A valine sits near the start of a helix in the target, a small hydrocarbon side chain with a charged lysine as its neighbour. It belongs to a DUF2384 domain-containing protein from Pseudomonadota, which is paired here with a helical minibinder of 76 residues. All the structures and binding outcomes that follow come from computation, and none has been measured.

The target sequence: MLKRAPRPTADRAKVLSQALSQVAGRLEIGPTEIGQIVGVSQPTASRLLHGSYNLKETGKEWELSTHLVRLYRSLFSLVGGDEALARGWLRSANDAFFGQRPIDVIKRIDGLLNVCDYLDTHRARV

The starting binder: MTREEFKERAREILDALKEAGGEVNEEIAKKLDELGEAAEENADDETEEKILEILAAYQYFANDELEEALEKFIND

Co-folded model of the target and the binder:
């Protein structure tokens, strides 16, 4: 089924911040690692995950956060909705990433994009 | 706007979504956008947080999660 492309909402930064917080909780990614992935300090990531900070619709933090949310959707679909399998996949050494764990790979922007592309390619072949 | 008025709008969206077979169409998307705008301008923090959960489900998660988020808020 073809999914509808997202449309802009009244406060896109607040909506993405909420989505990112949910993804972090579902994948059990803490503030330190969220900060490394989306390019904010650990205290800022902690406030974001507790609902007291909202991403700005500018630059890198927004784009990286969008990619992480996309990653979650592709991974969730690939594992058939099993969040424990999703968490395990992120933390298992993977030959597609030269023996690295995907959770470590996504801390670099090029790695985040590569993991997204990997998941999209494997999900799309279904 | 009161929390109950926001729930009434959420009920309209949920009813429209169910009538559309669980698929978000342009009318439903518009209602969701308007709900978010009204919440930003008029809702207290707790109500806005719940509406943000609905909007996140709409934009980033599956349609059955959108229905669940709507039902949760309506029944809260």
């Amino acid at each position: 089924m073809l999914k509808r492309a997202p449309r802009p909402t009244a406060d896109r930064a607040k909506v993405l911040s909420q989505a990112l917080s949910q993804v972090a909780g579902r994948l059990e990614i803490g503030p330190t690692e969220i900060g490394q992935i989306v390019g904010v300090s650990q205290p800022t990531a902690s406030r974001l995950l507790h609902g007291s900070y909202n991403l700005k619709e500018t630059g890198k933090e927004w784009e990286l956060s969008t990619h992480l949310v996309r990653l979650y959707r592709s991974l969730f679909s690939l594992v058939g909705g099993d969040e424990a399998l999703a968490r395990g996949w992120l933390r298992s050494a993977n030959d597609a990433f030269f023996g690295q764990r995907p959770i470590d790979v996504i801390k670099r922007i090029d790695g985040l994009l590569n993991v997204c592309d990997y998941l999209d390619t494997h999900r799309a072949r279904v | 706007m009161t929390r109950e008025e926001f729930k009434e709008r959420a009920r309209e969206i949920l009813d429209a979504l169910k009538e559309a077979g669980g698929e978000v169409n342009e009318e439903i998307a518009k209602k969701l956008d308007e709900l978010g705008e009204a919440a930003e301008e008029n809702a207290d923090d707790e109500t806005e947080e719940k509406i943000l959960e609905i909007l996140a489900a709409y934009q980033y998660f599956a349609n059955d999660e959108l229905e669940e988020a709507l039902e949760k808020f309506i029944n809260d």

The valine is the target's Val15. In the starting model, the binder's third helix lies across it and the nearby Lys14, Gln18 and Ala19. Each step mutates the binder and compares the result with the incumbent, the best design so far.

The first step, K30R, leaves computed binding about where it was. Neither lysine nor arginine makes lasting contact with the target from this spot on the binder's second helix, so the exchange has little to act on. The starting design remains the incumbent.

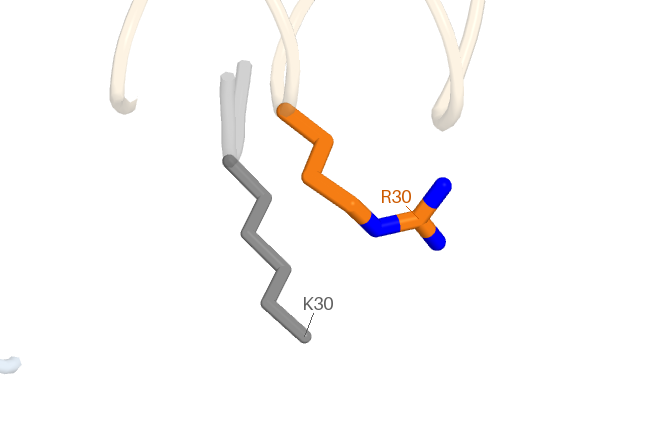
K30R, with no target residue near enough to draw; close-ups show the old side chain in gray, the new in orange and target residues in blue. Throughout, dashed lines are the polar contacts of just the one model drawn; a bond that most other predictions lack is treated as absent in the text.

With E37F, computed binding is essentially unchanged. The binder's Glu37, also on the second helix, has no stable partner, whereas phenylalanine rests against Pro8 in a target loop. Aromatic rings often pair well with proline, but this contact alone does not displace the incumbent.

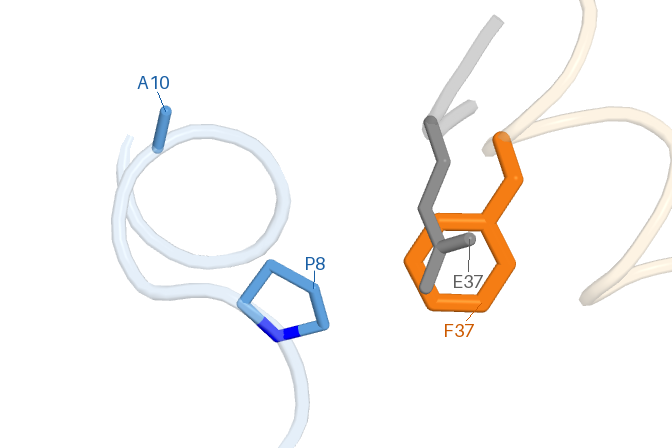
E37F beside the target's Pro8 and Ala10.

A56T sends computed binding down and is dropped. The binder's Ala56, on the third helix, fits against the target's Gln18 and Ala19; with threonine, the model finds no convincing placement for the binder. The likely reason is that a branched side chain needs more room than the facing helices allow.

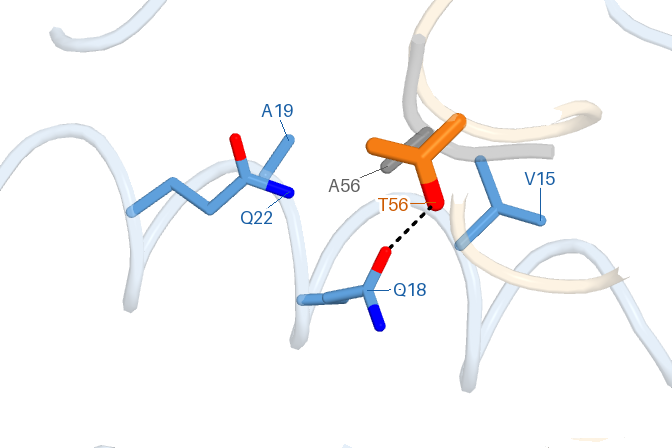
A56T with the target's Val15, Gln18, Ala19 and Gln22.

Q59E makes no real difference to computed binding. The binder's Gln59 leans on the target's Val15 from the third helix, and glutamate only grazes it. That contact seems to contribute little, and the incumbent keeps its glutamine.

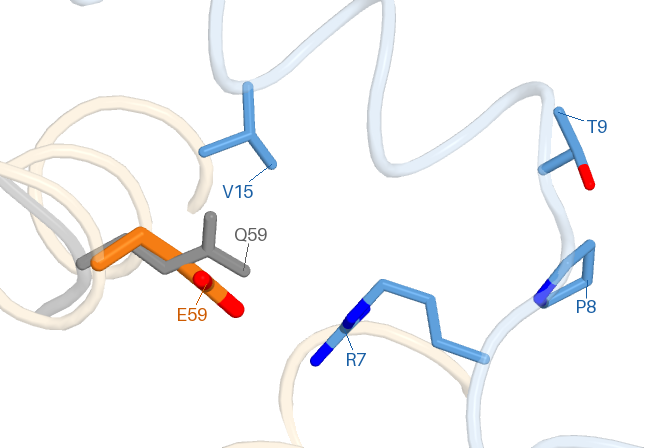
Q59E near the target's Arg7, Pro8, Thr9 and Val15.

Computed binding also holds level with E40M. On the binder's second helix, Glu40 lies near the target's Asp11, an acid facing an acid. Methionine removes that pairing and settles against the target's Lys14. The chemistry looks favorable, so the contacts leave the flat result unexplained. Glu40 stays.

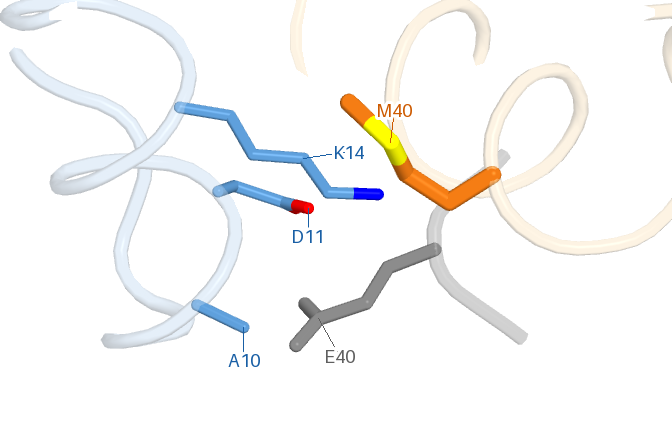
E40M with the target's Ala10, Asp11 and Lys14.

The next step, V24Q, produces no appreciable shift in computed binding and is not adopted. Val24, in a binder loop, has a backbone hydrogen bond to the target's Arg4, while glutamine keeps no regular contact. That bond appears dispensable.

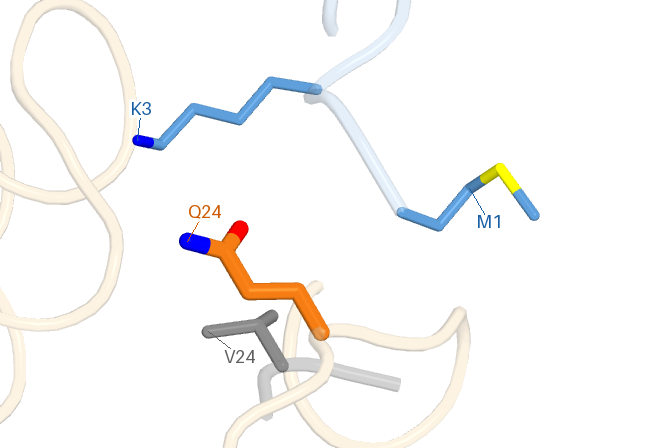
V24Q near the target's Met1 and Lys3.

L52R drives computed binding sharply down. From the third helix, the binder's Leu52 nestles among the target's Lys14, Val15 and Gln18, and the arginine variant cannot be placed reliably. Arginine probably fails both by bringing a charge onto the nonpolar valine and by approaching the positive lysine. Leucine is retained.

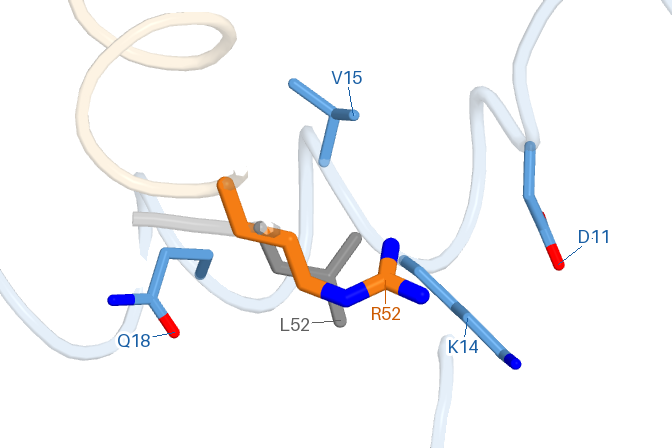
L52R among the target's Asp11, Lys14, Val15 and Gln18.

With E53K, computed binding goes up, and the variant becomes the incumbent. Glutamate and lysine at this third-helix position both lie against the target's Gln18, so the contacts do not account for the gain. A broader electrostatic effect is possible, since the binder is rich in acidic residues.

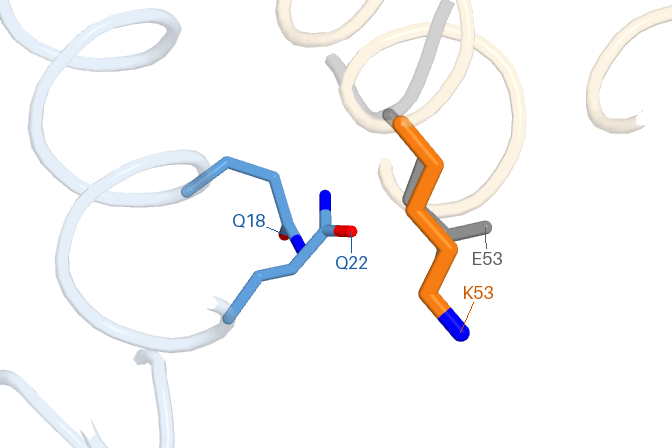
E53K beside the target's Gln18 and Gln22.

Y60F brings computed binding down. The binder's Tyr60, at the end of the third helix, sets its ring against the target's Val15, Leu16, Ala19 and Val69 and forms a hydrogen bond with Arg73 that involves the backbone. Phenylalanine preserves the nonpolar contacts but loses the bond. Because the side chains differ only by a hydroxyl, that group seems to matter, and tyrosine stays.

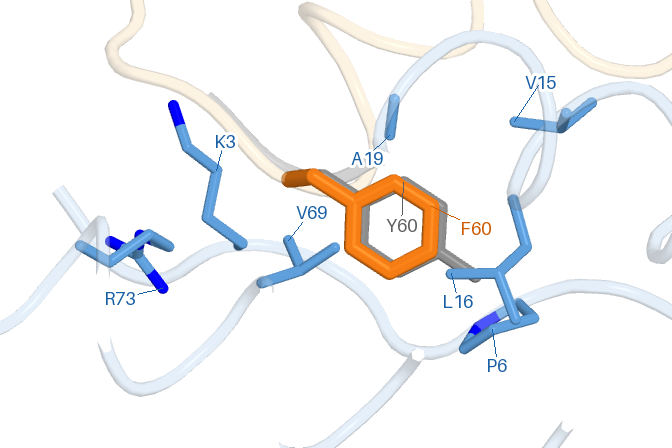
Y60F with target residues including Val15, Leu16, Ala19, Val69 and Arg73.

Computed binding falls with L55N, which is discarded. The binder's Leu55 covers the target's Val15 from the third helix, and asparagine still reaches it. Proximity is apparently not enough: a polar amide is a poor partner for a hydrocarbon surface, and asparagine is also less comfortable in a helix.

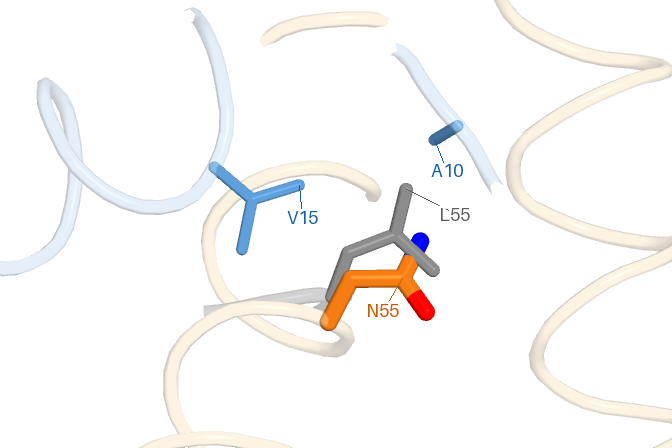
L55N next to the target's Ala10 and Val15.

F61L lowers computed binding. Phe61, in the loop after the binder's third helix, spans the target's Ala19, Gln22, Val23 and Tyr72. Leucine retains only Gln22 and Tyr72, and the binder moves. Its Lys53 gains a backbone hydrogen bond with the target's Gln22, and its Glu65 finds the target's Tyr72 and Phe76. Meanwhile the binder's Leu52 leaves Gln18, and Glu65 gives up its salt bridge to the target's Arg26. The broad ring, which is kept, seems to hold the binder in register.

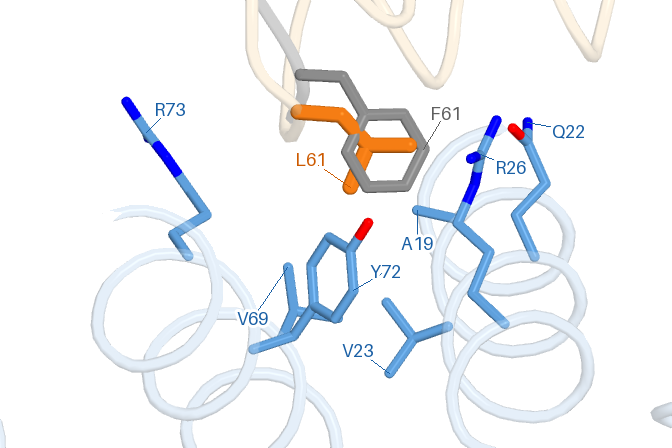
F61L with target residues including Ala19, Gln22, Val23, Arg26 and Tyr72.

Under E65A, computed binding goes down. The binder's Glu65, on the fourth helix, pairs with the target's Arg26, and alanine has neither the charge nor the reach to do so. The binder's Phe61 picks up the target's Val69, but that does not compensate. The salt bridge appears useful, and the incumbent stands.

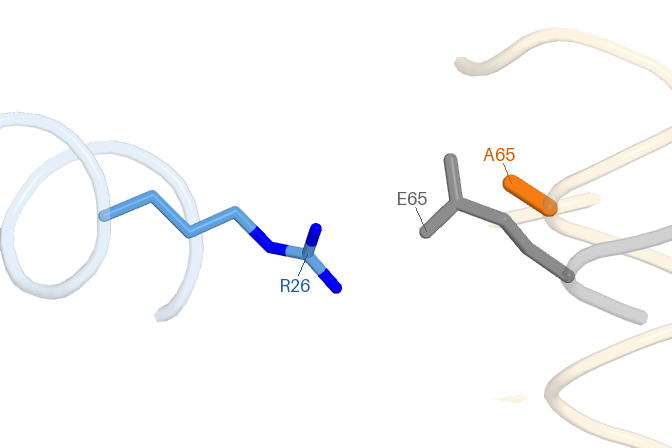
E65A opposite the target's Arg26.

The combination E37F+E40S+A62S raises computed binding and takes over as the incumbent. The binder's residue 37 trades a glancing contact with the target's Asp11 for one with Pro8. Ser40 only brushes Asp11, without the like charge of glutamate, and residue 62, in a binder loop, loses a faint touch on the target's Lys3. Relief of repulsion may help, but no mutation can be credited singly: E37F alone was neutral on the starting design, as was removing the same charge with E40M.

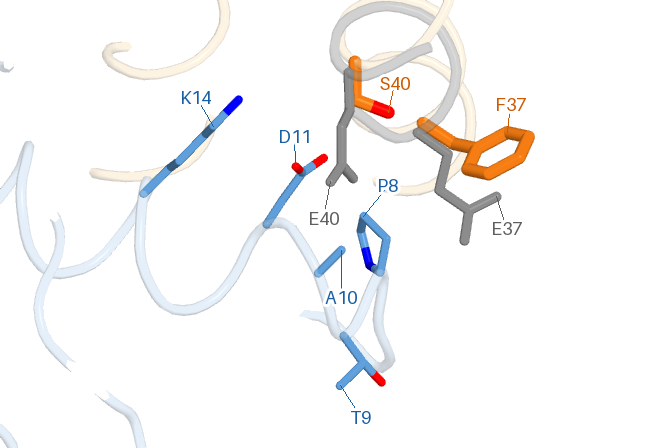
E40S and E37F with the target's Pro8, Thr9, Ala10, Asp11 and Lys14.

After E48K, computed binding is much the same. The binder's Glu48, on the third helix, forms a salt bridge with the target's Lys14 but also sits near Asp11; lysine engages neither consistently. Losing an attraction and a repulsion together may cancel out. The incumbent keeps Glu48.

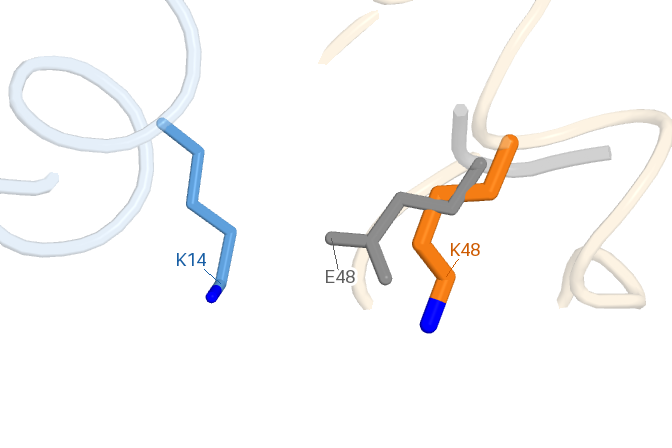
E48K near the target's Lys14.

A56F takes computed binding far down and is rejected. The close fit of the binder's Ala56 against the target's Gln18 and Ala19 gives way to a complex with no dependable arrangement. Together with the milder loss for threonine, this suggests a size limit that even a hydrophobic side chain must respect.

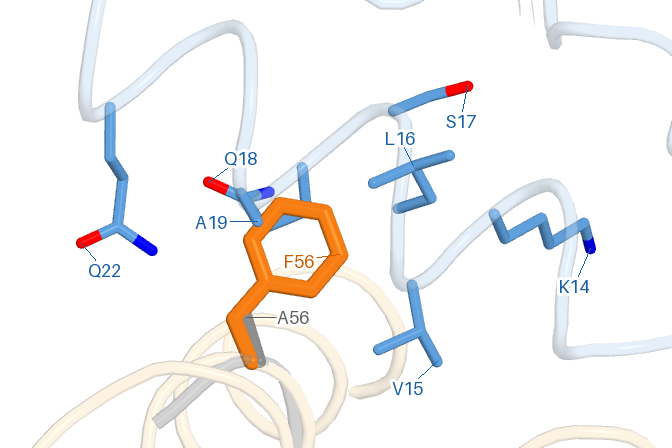
A56F laid onto the incumbent's pose, with target residues including Val15, Gln18, Ala19 and Gln22.

E49Q leaves computed binding steady. The binder's Glu49, on the third helix, scarcely reaches the target's Gln18, whereas glutamine forms a hydrogen bond with it. Such a bond may merely replace one with water, and the mutation is not carried forward.

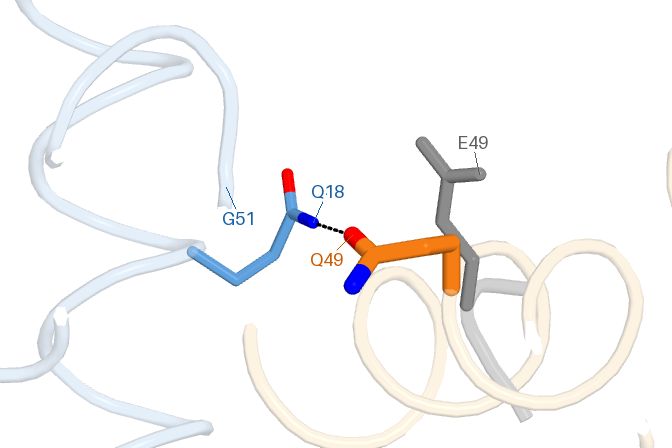
E49Q with the target's Gln18 and Gly51.

Computed binding rises with D33E, giving a new incumbent. Asp33, on the binder's second helix, forms a salt bridge with the target's Arg7. Glutamate, longer by one methylene, instead lies against the target's Thr9 and hydrogen-bonds to the backbone of Ala10, while the two main chains also bond at that point. The binder's Leu55 now meets Ala10 as well. The extra reach plausibly secures the target's loop against the binder, outweighing the lost ion pair.

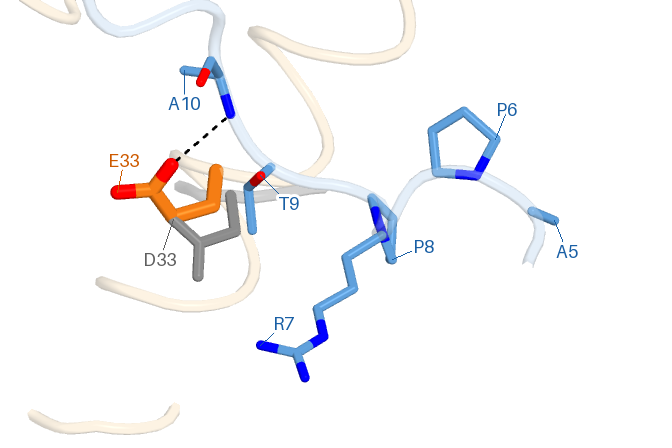
D33E along the target's loop from Ala5 to Ala10.

E33T pulls computed binding steeply down, so Glu33 stays. Threonine only skims the target's Arg7, Pro8 and Thr9, and the hydrogen bonds to Ala10 disappear. The binder shifts: its Phe37 loses the target's Thr9, its Leu55 loses Ala10, and its Glu48 comes near the like-charged Asp11. Short and uncharged, threonine seems able to offer neither the salt bridge of aspartate nor the reach of glutamate.

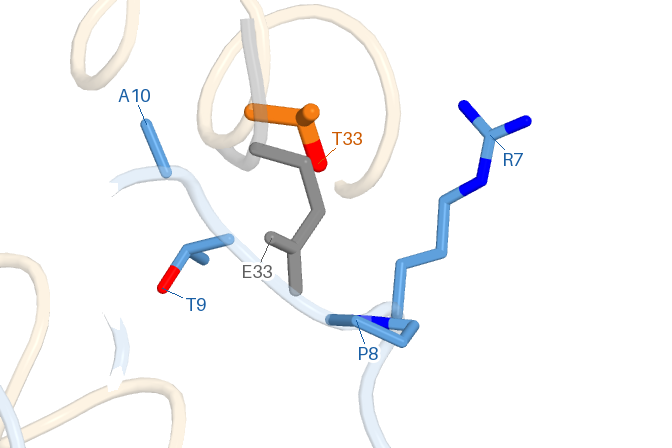
E33T beside the target's Arg7, Pro8, Thr9 and Ala10.

The best design overall carries D33E+E37F+E40S+E53K+A62S. Its computed binding is far above that of the starting binder, and its interface is modelled with confidence.

The final sequence: MTREEFKERAREILDALKEAGGEVNEEIAKKLEELGFAASENADDETEEKILKILAAYQYFSNDELEEALEKFIND

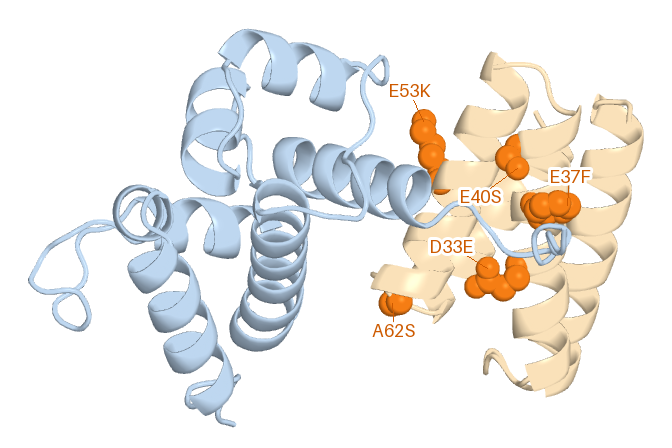
The final complex, with the target in pale blue, the binder in pale orange and side chains that differ from the start as orange spheres.

For this target, the predictions favor a closely fitted, largely nonpolar face on the binder's third helix. Leucines at binder positions 52 and 55 cover the target's Val15, and position 56 needs to be as small as alanine opposite Gln18 and Ala19. Tyrosine at 60 combines ring contacts with a hydrogen bond to the target's Arg73, and phenylalanine at 61 spreads from the target's Ala19 to Tyr72.

On either side of this core, the predictions favor glutamates: one at binder position 65 for the target's Arg26, and one at 33 for the backbone of its Ala10. Lysine is preferred to glutamate at 53, for reasons that remain unclear, and the binder's Phe37, Ser40 and Ser62 are supported only as a group. Binder positions 24, 30, 48, 49 and 59 tolerate the substitutions tried.

The changes to avoid, by these predictions, are added bulk at 56, a charged or polar replacement for either leucine, loss of the hydroxyl at 60 or the ring at 61, and a short, neutral side chain at 33 or 65.